Nanobody variants against ribosomal silencing factor RsfS

A tryptophan on a beta strand offers its broad indole ring to the binder at this site on RsfS, the bacterial ribosomal silencing factor. Around it lie nonpolar side chains, several acidic residues and a loop bearing an arginine and an asparagine. The binder was a nanobody, a single antibody domain with three binding loops, CDR1 to CDR3.

Target sequence: MNDTKVLIEKIKEGIQEKKGKNIIIADLTNIEDTICKYFVICQGNSPSQVGAIVDSIKEFTRKGADSKPFAVDGLRNAEWVAMDYADVLVHVFLPETRAFYNLEHLWADAKLIQIPDLD

Starting nanobody: QLQLVESGGGLVQPGGSLRLSCEASGFTFSSRFMYWYRQAPGKQRELVAFISTSGLTAYADSVKGRFTISRDNAKNTVYLQMNSLRPEDTAIYYCAKLGDDDDDYPVYWGKGTPVTVSS

Modelled complex:
């Protein structure tokens, strides 16, 4: 498994550990003109859970993929948090914020992989 | 004081080009994702493109291949190069970043710069 796929797996595991929901992985590897290869979107139901999901992602990626994010943006409000792992970008939202800002429409042509919620 | 000031909008014929700039102040620009949104008359704001702290980019399908987002961290500026403009690109274009205080909801908006594409 290449380093990027290991990283994505650990991001997914980190989200699931804190019961993050509605995980979508957008595979952009077929799309020219971007450096980003993957985009991961999920949600938590409260700012506290969003923060916990972000912390879990950081721990799982550090431990399991020897990676830490280049930057984490938006964590103070914890309504929309963006994590930059270079060729993977992670977004963790509250549900209302996710619906309003509608990042998913950016990737109508991308291969979308919906990860079933656990529990 | 936090500011996002867009410029470079104007009137252009179909097929033409414009380059928008957004000059930022009052925060650590290099540590933030930067976003371009647009709002056409009578429509909701829609995400056009964003650029991560490491330079990863994503685009709405409607603008892929025509628009390019870039950033210059030394100048605290994000750009949107718009080529092959169409009448449906007519909108007010807003620079945005994720919010990090109580006065802003999840997104802080610039003043906007109007773009009109018509013959």
């Amino acid at each position: 498994m290449n380093d990027t796929k290991v990283l994505i797996e650990k991001i997914k595991e980190g989200i699931q550990e804190k019961k993050g929901k509605n995980i979508i992985i957008a595979d952009l590897t077929n799309i020219e003109d971007t450096i980003c290869k993957y985009f991961v979107i999920c949600q938590g139901n409260s700012p506290s859970q969003v923060g916990a999901i972000v912390d879990s992602i950081k721990e799982f990626t550090r431990k399991g993929a020897d990676s830490k994010p280049f930057a984490v943006d938006g964590l103070r409000n914890a309504e929309w948090v963006a994590m930059d792992y270079a060729d993977v970008l992670v977004h963790v939202f509250l549900p209302e914020t996710r619906a309003f800002y509608n990042l998913e429409h950016l990737w109508a042509d991308a291969k979308l992989i919906q990860i079933p919620d656990l529990d | 004081q936090l500011q996002l000031v867009e410029s470079g909008g104007g009137l252009v014929q179909p097929g033409g080009s414009l380059r928008l700039s957004c000059e930022a102040s009052g925060f650590t620009f290099s540590s933030r994702f930067m976003y371009w949104y647009r709002q056409a008359p009578g429509k909701q704001r829609e995400l056009v493109a964003f650029i991560s702290t490491s330079g990863l980019t994503a685009y709405a399908d409607s603008v892929k291949g025509r628009f390019t987002i870039s950033r210059d961290n030394a100048k605290n500026t994000v750009y949107l190069q718009m080529n092959s403009l169409r009448p449906e690109d007519t909108a007010i274009y807003y620079c945005a970043k994720l919010g990090d205080d109580d006065d802003d909801y999840p997104v802080y908006w610039g003043k906007g710069t109007p773009v009109t594409v018509s013959s």

All structures and effects on binding described here were inferred from computer predictions, not measured. Each mutant was built on and compared with the template, meaning the best design up to that point. Residues are numbered sequentially along each chain, not by an antibody scheme.

Mutant 1. For p.Val107Tyr, in CDR3, the predicted change in binding was a decrease. Valine had rested against the target's Trp80 and Tyr101, while the mutant could not be placed with confidence. A compact side chain probably fitted beside those rings more easily than a bulky tyrosine, and Val107 stayed.

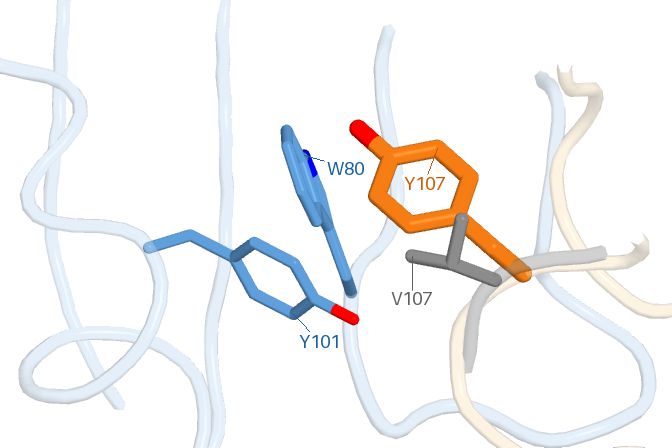
The p.Val107Tyr site, with the old side chain in gray, the new one in orange and the target's Trp80 and Tyr101 in blue. Each close-up shows one of several predicted models, with close polar atoms joined by dashes; the discussion ignores those that don't recur across predictions.

Mutant 2. Computationally, the binder carrying p.Phe33Met bound less favorably than the template. This CDR1 phenylalanine had covered the target's Ala82, Asp84 and Leu89 while its backbone hydrogen-bonded to Asp73. No reliable pose emerged with methionine, whose flexible chain may have been a poor substitute for a flat ring lying across the strands.

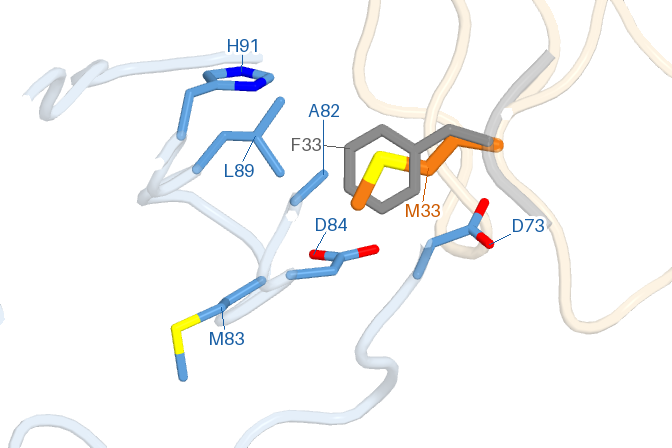
The p.Phe33Met site, with target residues including Asp73, Ala82, Asp84 and Leu89.

Mutant 3. The pair p.Phe33Tyr + p.Leu98Val was a predicted loss for binding. It added a hydroxyl to the ring facing the target's Ala82, Asp84 and Leu89, and shortened a CDR3 side chain that had reached Asp73, Gly74 and Trp80. The resulting complex was too uncertain to interpret, and either mutation could have been responsible.

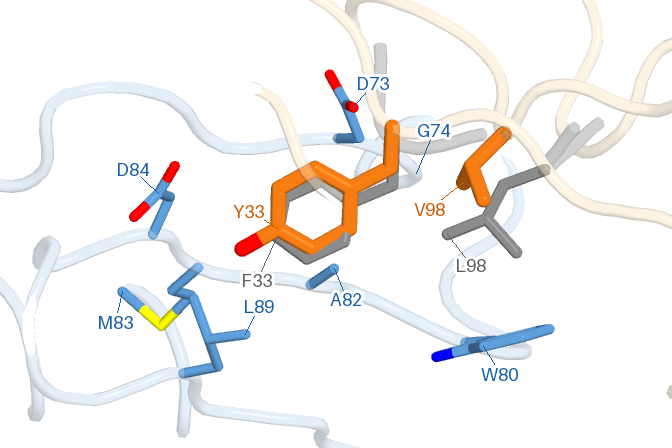
The p.Phe33Tyr + p.Leu98Val sites, with target residues including Asp73, Trp80, Ala82 and Leu89.

Mutant 4. With p.Leu98Gly, predicted binding decreased. Glycine removed the side chain that had met the target's Asp73, Gly74 and Trp80, and the binder's placement became uncertain. The likeliest reading is that this position needed leucine's nonpolar bulk beside the tryptophan. The starting design remained the template.

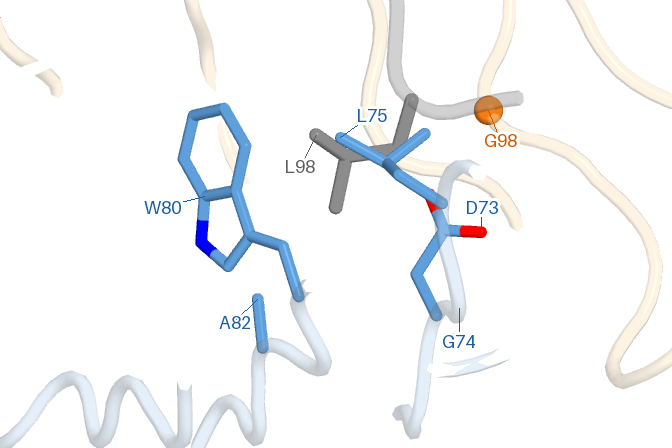
The p.Leu98Gly site, with target residues including Asp73, Gly74 and Trp80.

Mutant 5. In the computed comparison, the binder carrying p.Leu56Ile bound more favorably than the template. Both versions of this CDR2 residue nestled against the target's Ile35, Cys36, Ala86 and Leu89, but only leucine also touched Asp87. Isoleucine branches closer to the backbone, which may have let it fill the nonpolar patch without pressing against a charged group. Ile56 was carried forward.

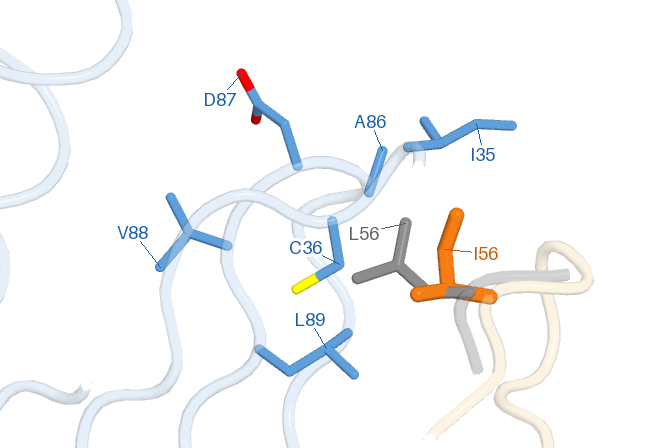
The p.Leu56Ile site, with target residues including Ile35, Cys36, Ala86, Asp87 and Leu89.

Mutant 6. Together, p.Thr53Val + p.Asp104Pro were a predicted gain for binding. In CDR2, valine gave up threonine's side-chain hydrogen bond to the target's Asp84, but kept the backbone bond to it and the contact with Ala71. The binder's neighboring Ser54 also settled against target Phe70. Position 104, in CDR3, had no lasting contact before or after. Valine may have suited the nonpolar alanine, or proline may have stiffened CDR3, but neither was tested alone. Both entered the template.

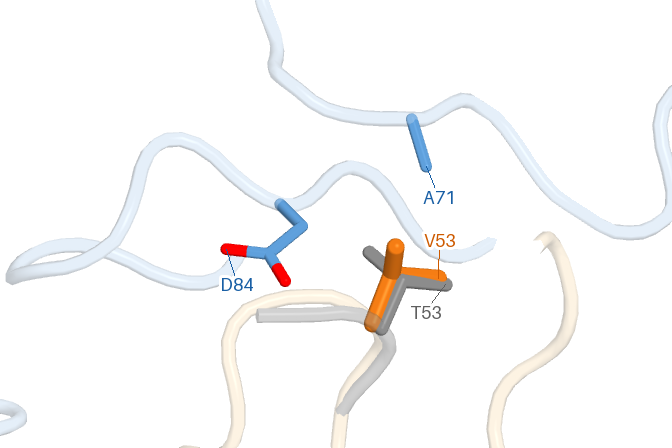
The p.Thr53Val site beside the target's Ala71 and Asp84.

Mutant 7. For p.Asp101Gly, in CDR3, the predicted change in binding was an increase. Aspartate had leaned on the target's Arg76 and formed a salt bridge with it, whereas glycine made a backbone hydrogen bond to Asn77. The binder's Asp100 now touched target Gly74 and hydrogen-bonded to the backbone of Leu75, although it also came near the like-charged Asp73. Glycine's backbone freedom apparently allowed a fit between the loops that was worth more than the salt bridge. Gly101 joined the template.

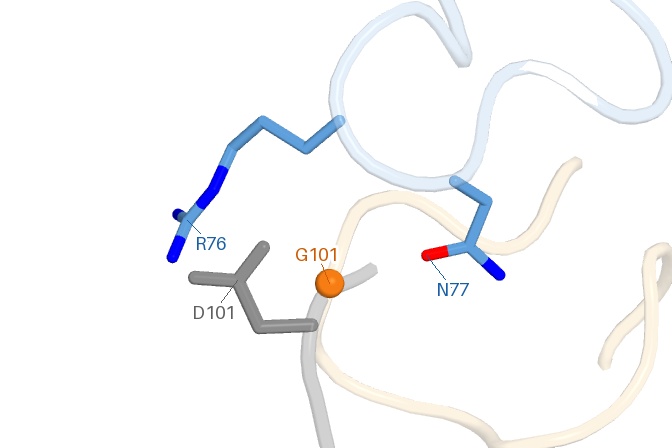
The p.Asp101Gly site beside the target's Arg76 and Asn77.

Mutant 8. Computationally, the binder carrying p.Ile56Leu + p.Gly101Asp bound far less favorably than the template. Leucine again touched the target's Asp87, and aspartate lay against Arg76 in place of glycine's bond to Asn77. The binder's Asp100 lost its hold on target Gly74 and on the backbone of Leu75 and Arg76. This agreed with the separate results for these positions, so Ile56 and Gly101 stayed.

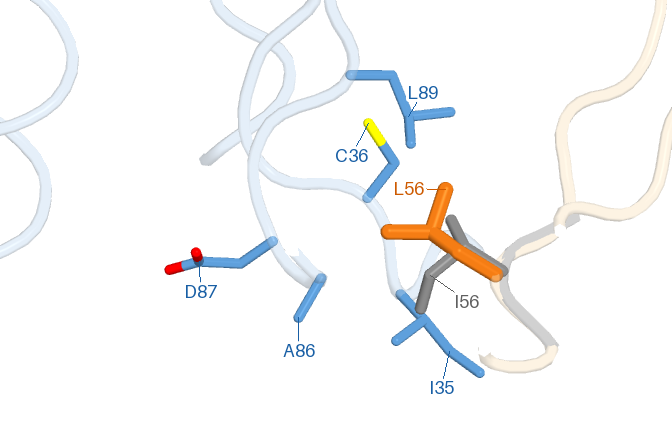
The p.Ile56Leu site among the target's Ile35, Cys36, Ala86, Asp87 and Leu89.

Mutant 9. The CDR1 mutation p.Ser31Gly was predicted to be roughly neutral for binding. Serine and glycine alike only grazed the target's Ala71 and Asp73, so there was probably little to lose locally. Elsewhere, binder Phe50 gained contact with target Trp107, while binder Tyr37 lost its hydrogen bond to the backbone of target Tyr101. The template kept Ser31.

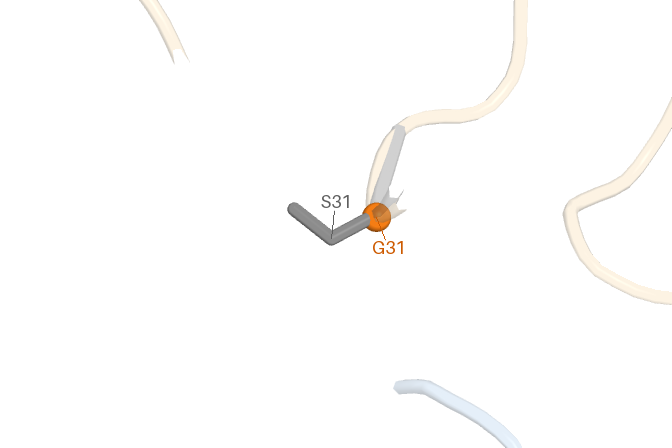
The p.Ser31Gly site, with no target residue near enough to be drawn.

Mutant 10. With p.Ser31Lys + p.Pro106Thr, predicted binding decreased sharply. Lysine merely brushed the target's Ala71. In CDR3, threonine exchanged proline's packing against target Glu79, Thr97 and Tyr101 for a hydrogen bond to Glu79. The binder's Tyr37, Phe50 and Ile56 also lost their respective contacts with target Tyr101, Leu103 and Ile35. Position 106 looked the likelier cause, though this pair could not establish that.

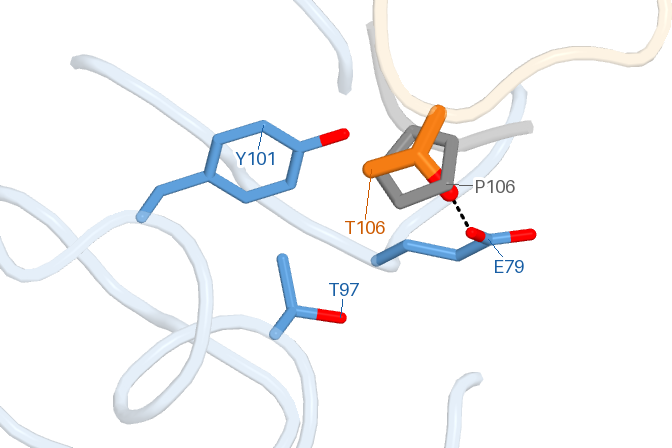
The p.Pro106Thr site beside the target's Glu79, Thr97 and Tyr101.

Mutant 11. On its own, p.Pro106Ala was a large predicted loss for binding. Alanine scarcely reached the target's Glu79, Thr97 and Tyr101, against which the proline ring had fitted. Farther away, binder Phe33 lost its packing against target Asp73, and binder Ile56 parted from target Ile35. Proline probably both filled this spot and restrained the CDR3 backbone, a combination that neither alanine nor threonine could supply.

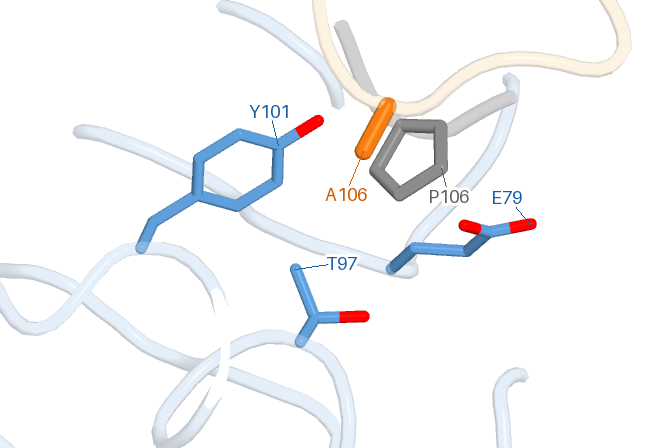
The p.Pro106Ala site beside the target's Glu79, Thr97 and Tyr101.

Mutant 12. The CDR2 mutation p.Ser54Asn was a computed loss for binding. Asparagine preserved the contact with the target's Phe70 and the backbone hydrogen bond to Asp84, but not serine's side-chain bond to that aspartate. The backbone bond from binder Tyr105 to target Asn77 also disappeared. Serine's short hydroxyl seemed to meet the carboxylate at a distance and angle that the longer amide could not match.

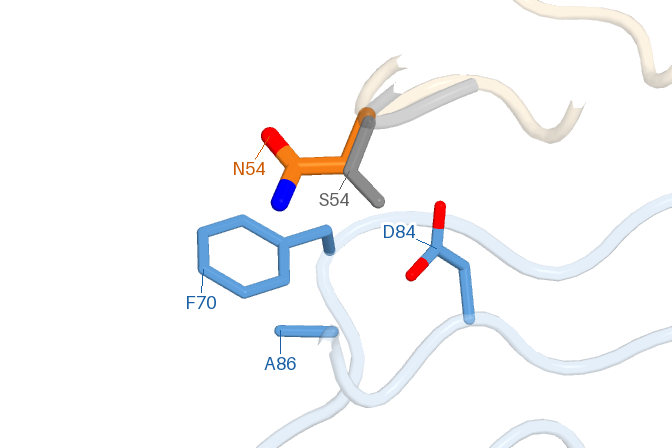
The p.Ser54Asn site beside the target's Phe70, Asp84 and Ala86.

Mutant 13. For p.Ile56Arg, the predicted change in binding was negligible. Arginine still lay along the target's Ile35, Cys36 and Ala86, giving up Leu89 but forming a salt bridge with Asp87. Its hydrocarbon stem could evidently do part of isoleucine's job, and the charged tip may have made up the difference. With no clear advantage to the swap, Ile56 stayed.

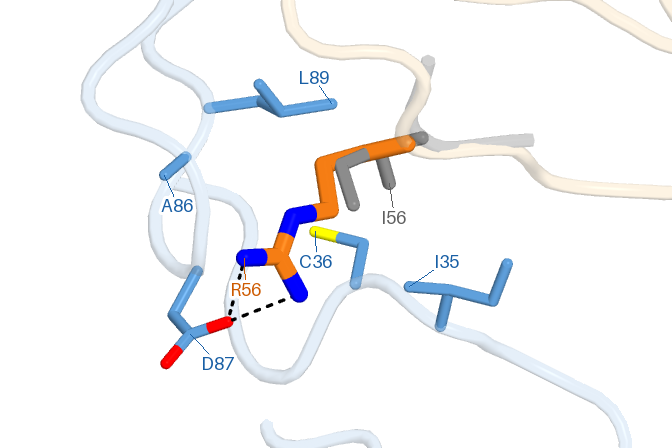
The p.Ile56Arg site among the target's Ile35, Cys36, Ala86, Asp87 and Leu89.

Mutant 14. As modelled, the binder carrying p.Phe33Leu bound less favorably than the template. Leucine retained the backbone hydrogen bond to the target's Asp73 and the packing against Asp73 and Ala82, but fell short of Asp84 and Leu89. Binder Tyr105 also lost its backbone bond to target Asn77. Taken with the methionine result, this suggested that the position needed the ring's breadth as well as its nonpolar character.

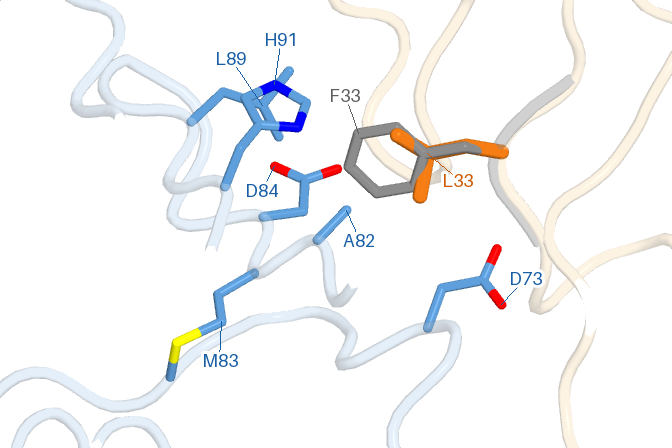
The p.Phe33Leu site, with target residues including Asp73, Ala82, Asp84 and Leu89.

Mutant 15. The CDR3 mutation p.Asp102Gly was a large predicted loss for binding. Aspartate had only skimmed the target's Asn77, and glycine made no persistent contact, so direct interactions did not explain the size of the effect. However, the binder's Tyr37, Asp100 and Asp103 lost their respective hydrogen bonds to target Tyr101, Leu75 and Asn77. A second glycine next to Gly101 may have left CDR3 too loose to hold its shape.

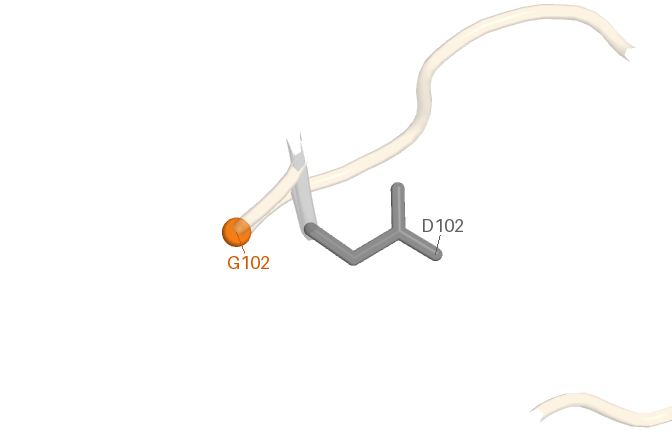
The p.Asp102Gly site, with no target residue near enough to be drawn.

Mutant 16. With p.Ser54Lys, predicted binding decreased. Lysine lay against the target's Phe70 and Asp84 and kept the backbone bond to Asp84, but no salt bridge replaced serine's side-chain hydrogen bond. A new bond from the binder's framework residue Asp61 to the backbone of target Asp109 evidently did not compensate. As with asparagine, losing the well-placed hydroxyl was the probable cost.

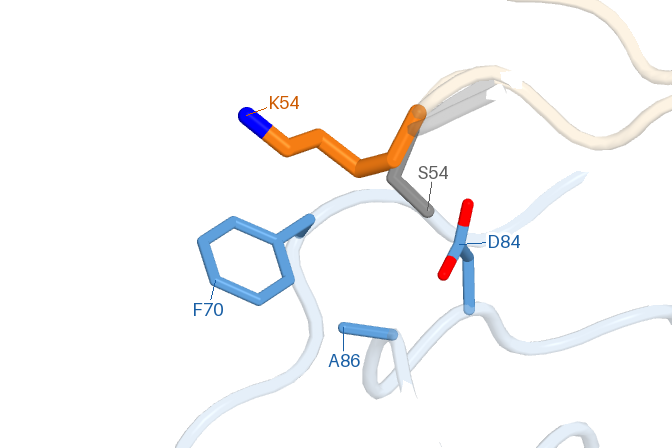
The p.Ser54Lys site beside the target's Phe70, Asp84 and Ala86.

Mutant 17. Computationally, the binder carrying p.Asp100Ser + p.Gly101Gln bound far less favorably than the template. Serine removed the like charge near the target's Asp73, but barely reached Asn77 and gave up aspartate's packing against Gly74 and Arg76 and its bonds to the Leu75 and Arg76 backbone. Glutamine leaned on Arg76 instead of bonding to Asn77, and binder Asp103 lost its own bond to that asparagine. The fit between the loops seemed to unravel, though the blame could not be divided between the mutations. Neither was kept.

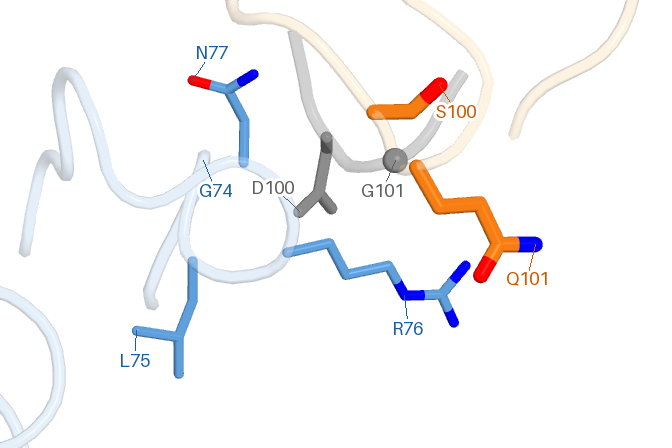
The p.Asp100Ser + p.Gly101Gln sites beside the target's Gly74, Leu75, Arg76 and Asn77.

The best design overall was mutant 7, which carried p.Thr53Val + p.Leu56Ile + p.Asp101Gly + p.Asp104Pro. Its predicted binding was far better than that of the starting nanobody, although confidence in the modelled interface was only moderate.

Final nanobody: QLQLVESGGGLVQPGGSLRLSCEASGFTFSSRFMYWYRQAPGKQRELVAFISVSGITAYADSVKGRFTISRDNAKNTVYLQMNSLRPEDTAIYYCAKLGDGDDPYPVYWGKGTPVTVSS

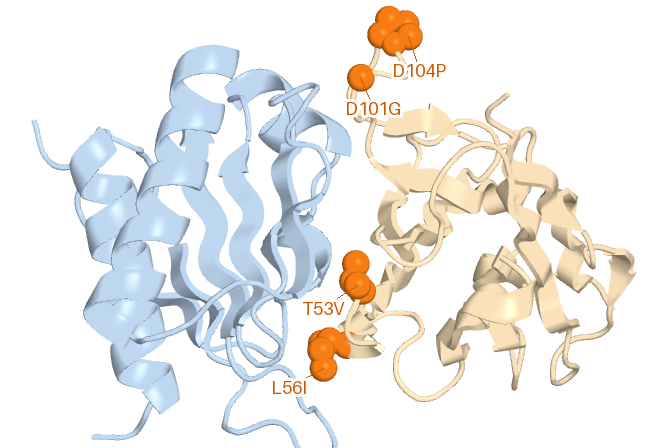
The whole final complex, with the target in pale blue, the binder in pale orange and the side chains that differ from the start as orange spheres.

Against this target, the predictions favored closely fitted nonpolar side chains over the strands and the adjoining helical surface. That meant the binder's Phe33 across target Ala82, Asp84 and Leu89, its Leu98 and compact Val107 against target Trp80, and its Pro106 against target Glu79, Thr97 and Tyr101. In CDR2, they favored a small hydroxyl at position 54 for the target's Asp84, and either isoleucine or arginine at 56. Val53 and Pro104 were supported only as a pair.

Along the target loop from Gly74 to Asn77, the predictions favored hydrogen bonds involving the backbone, with glycine at binder position 101 and the flanking aspartates retained. They argued against replacing the ring at 33 or the proline at 106, stripping the side chain from 98 or 102, enlarging 54 or 107, and putting aspartate at 101 for the sake of a salt bridge.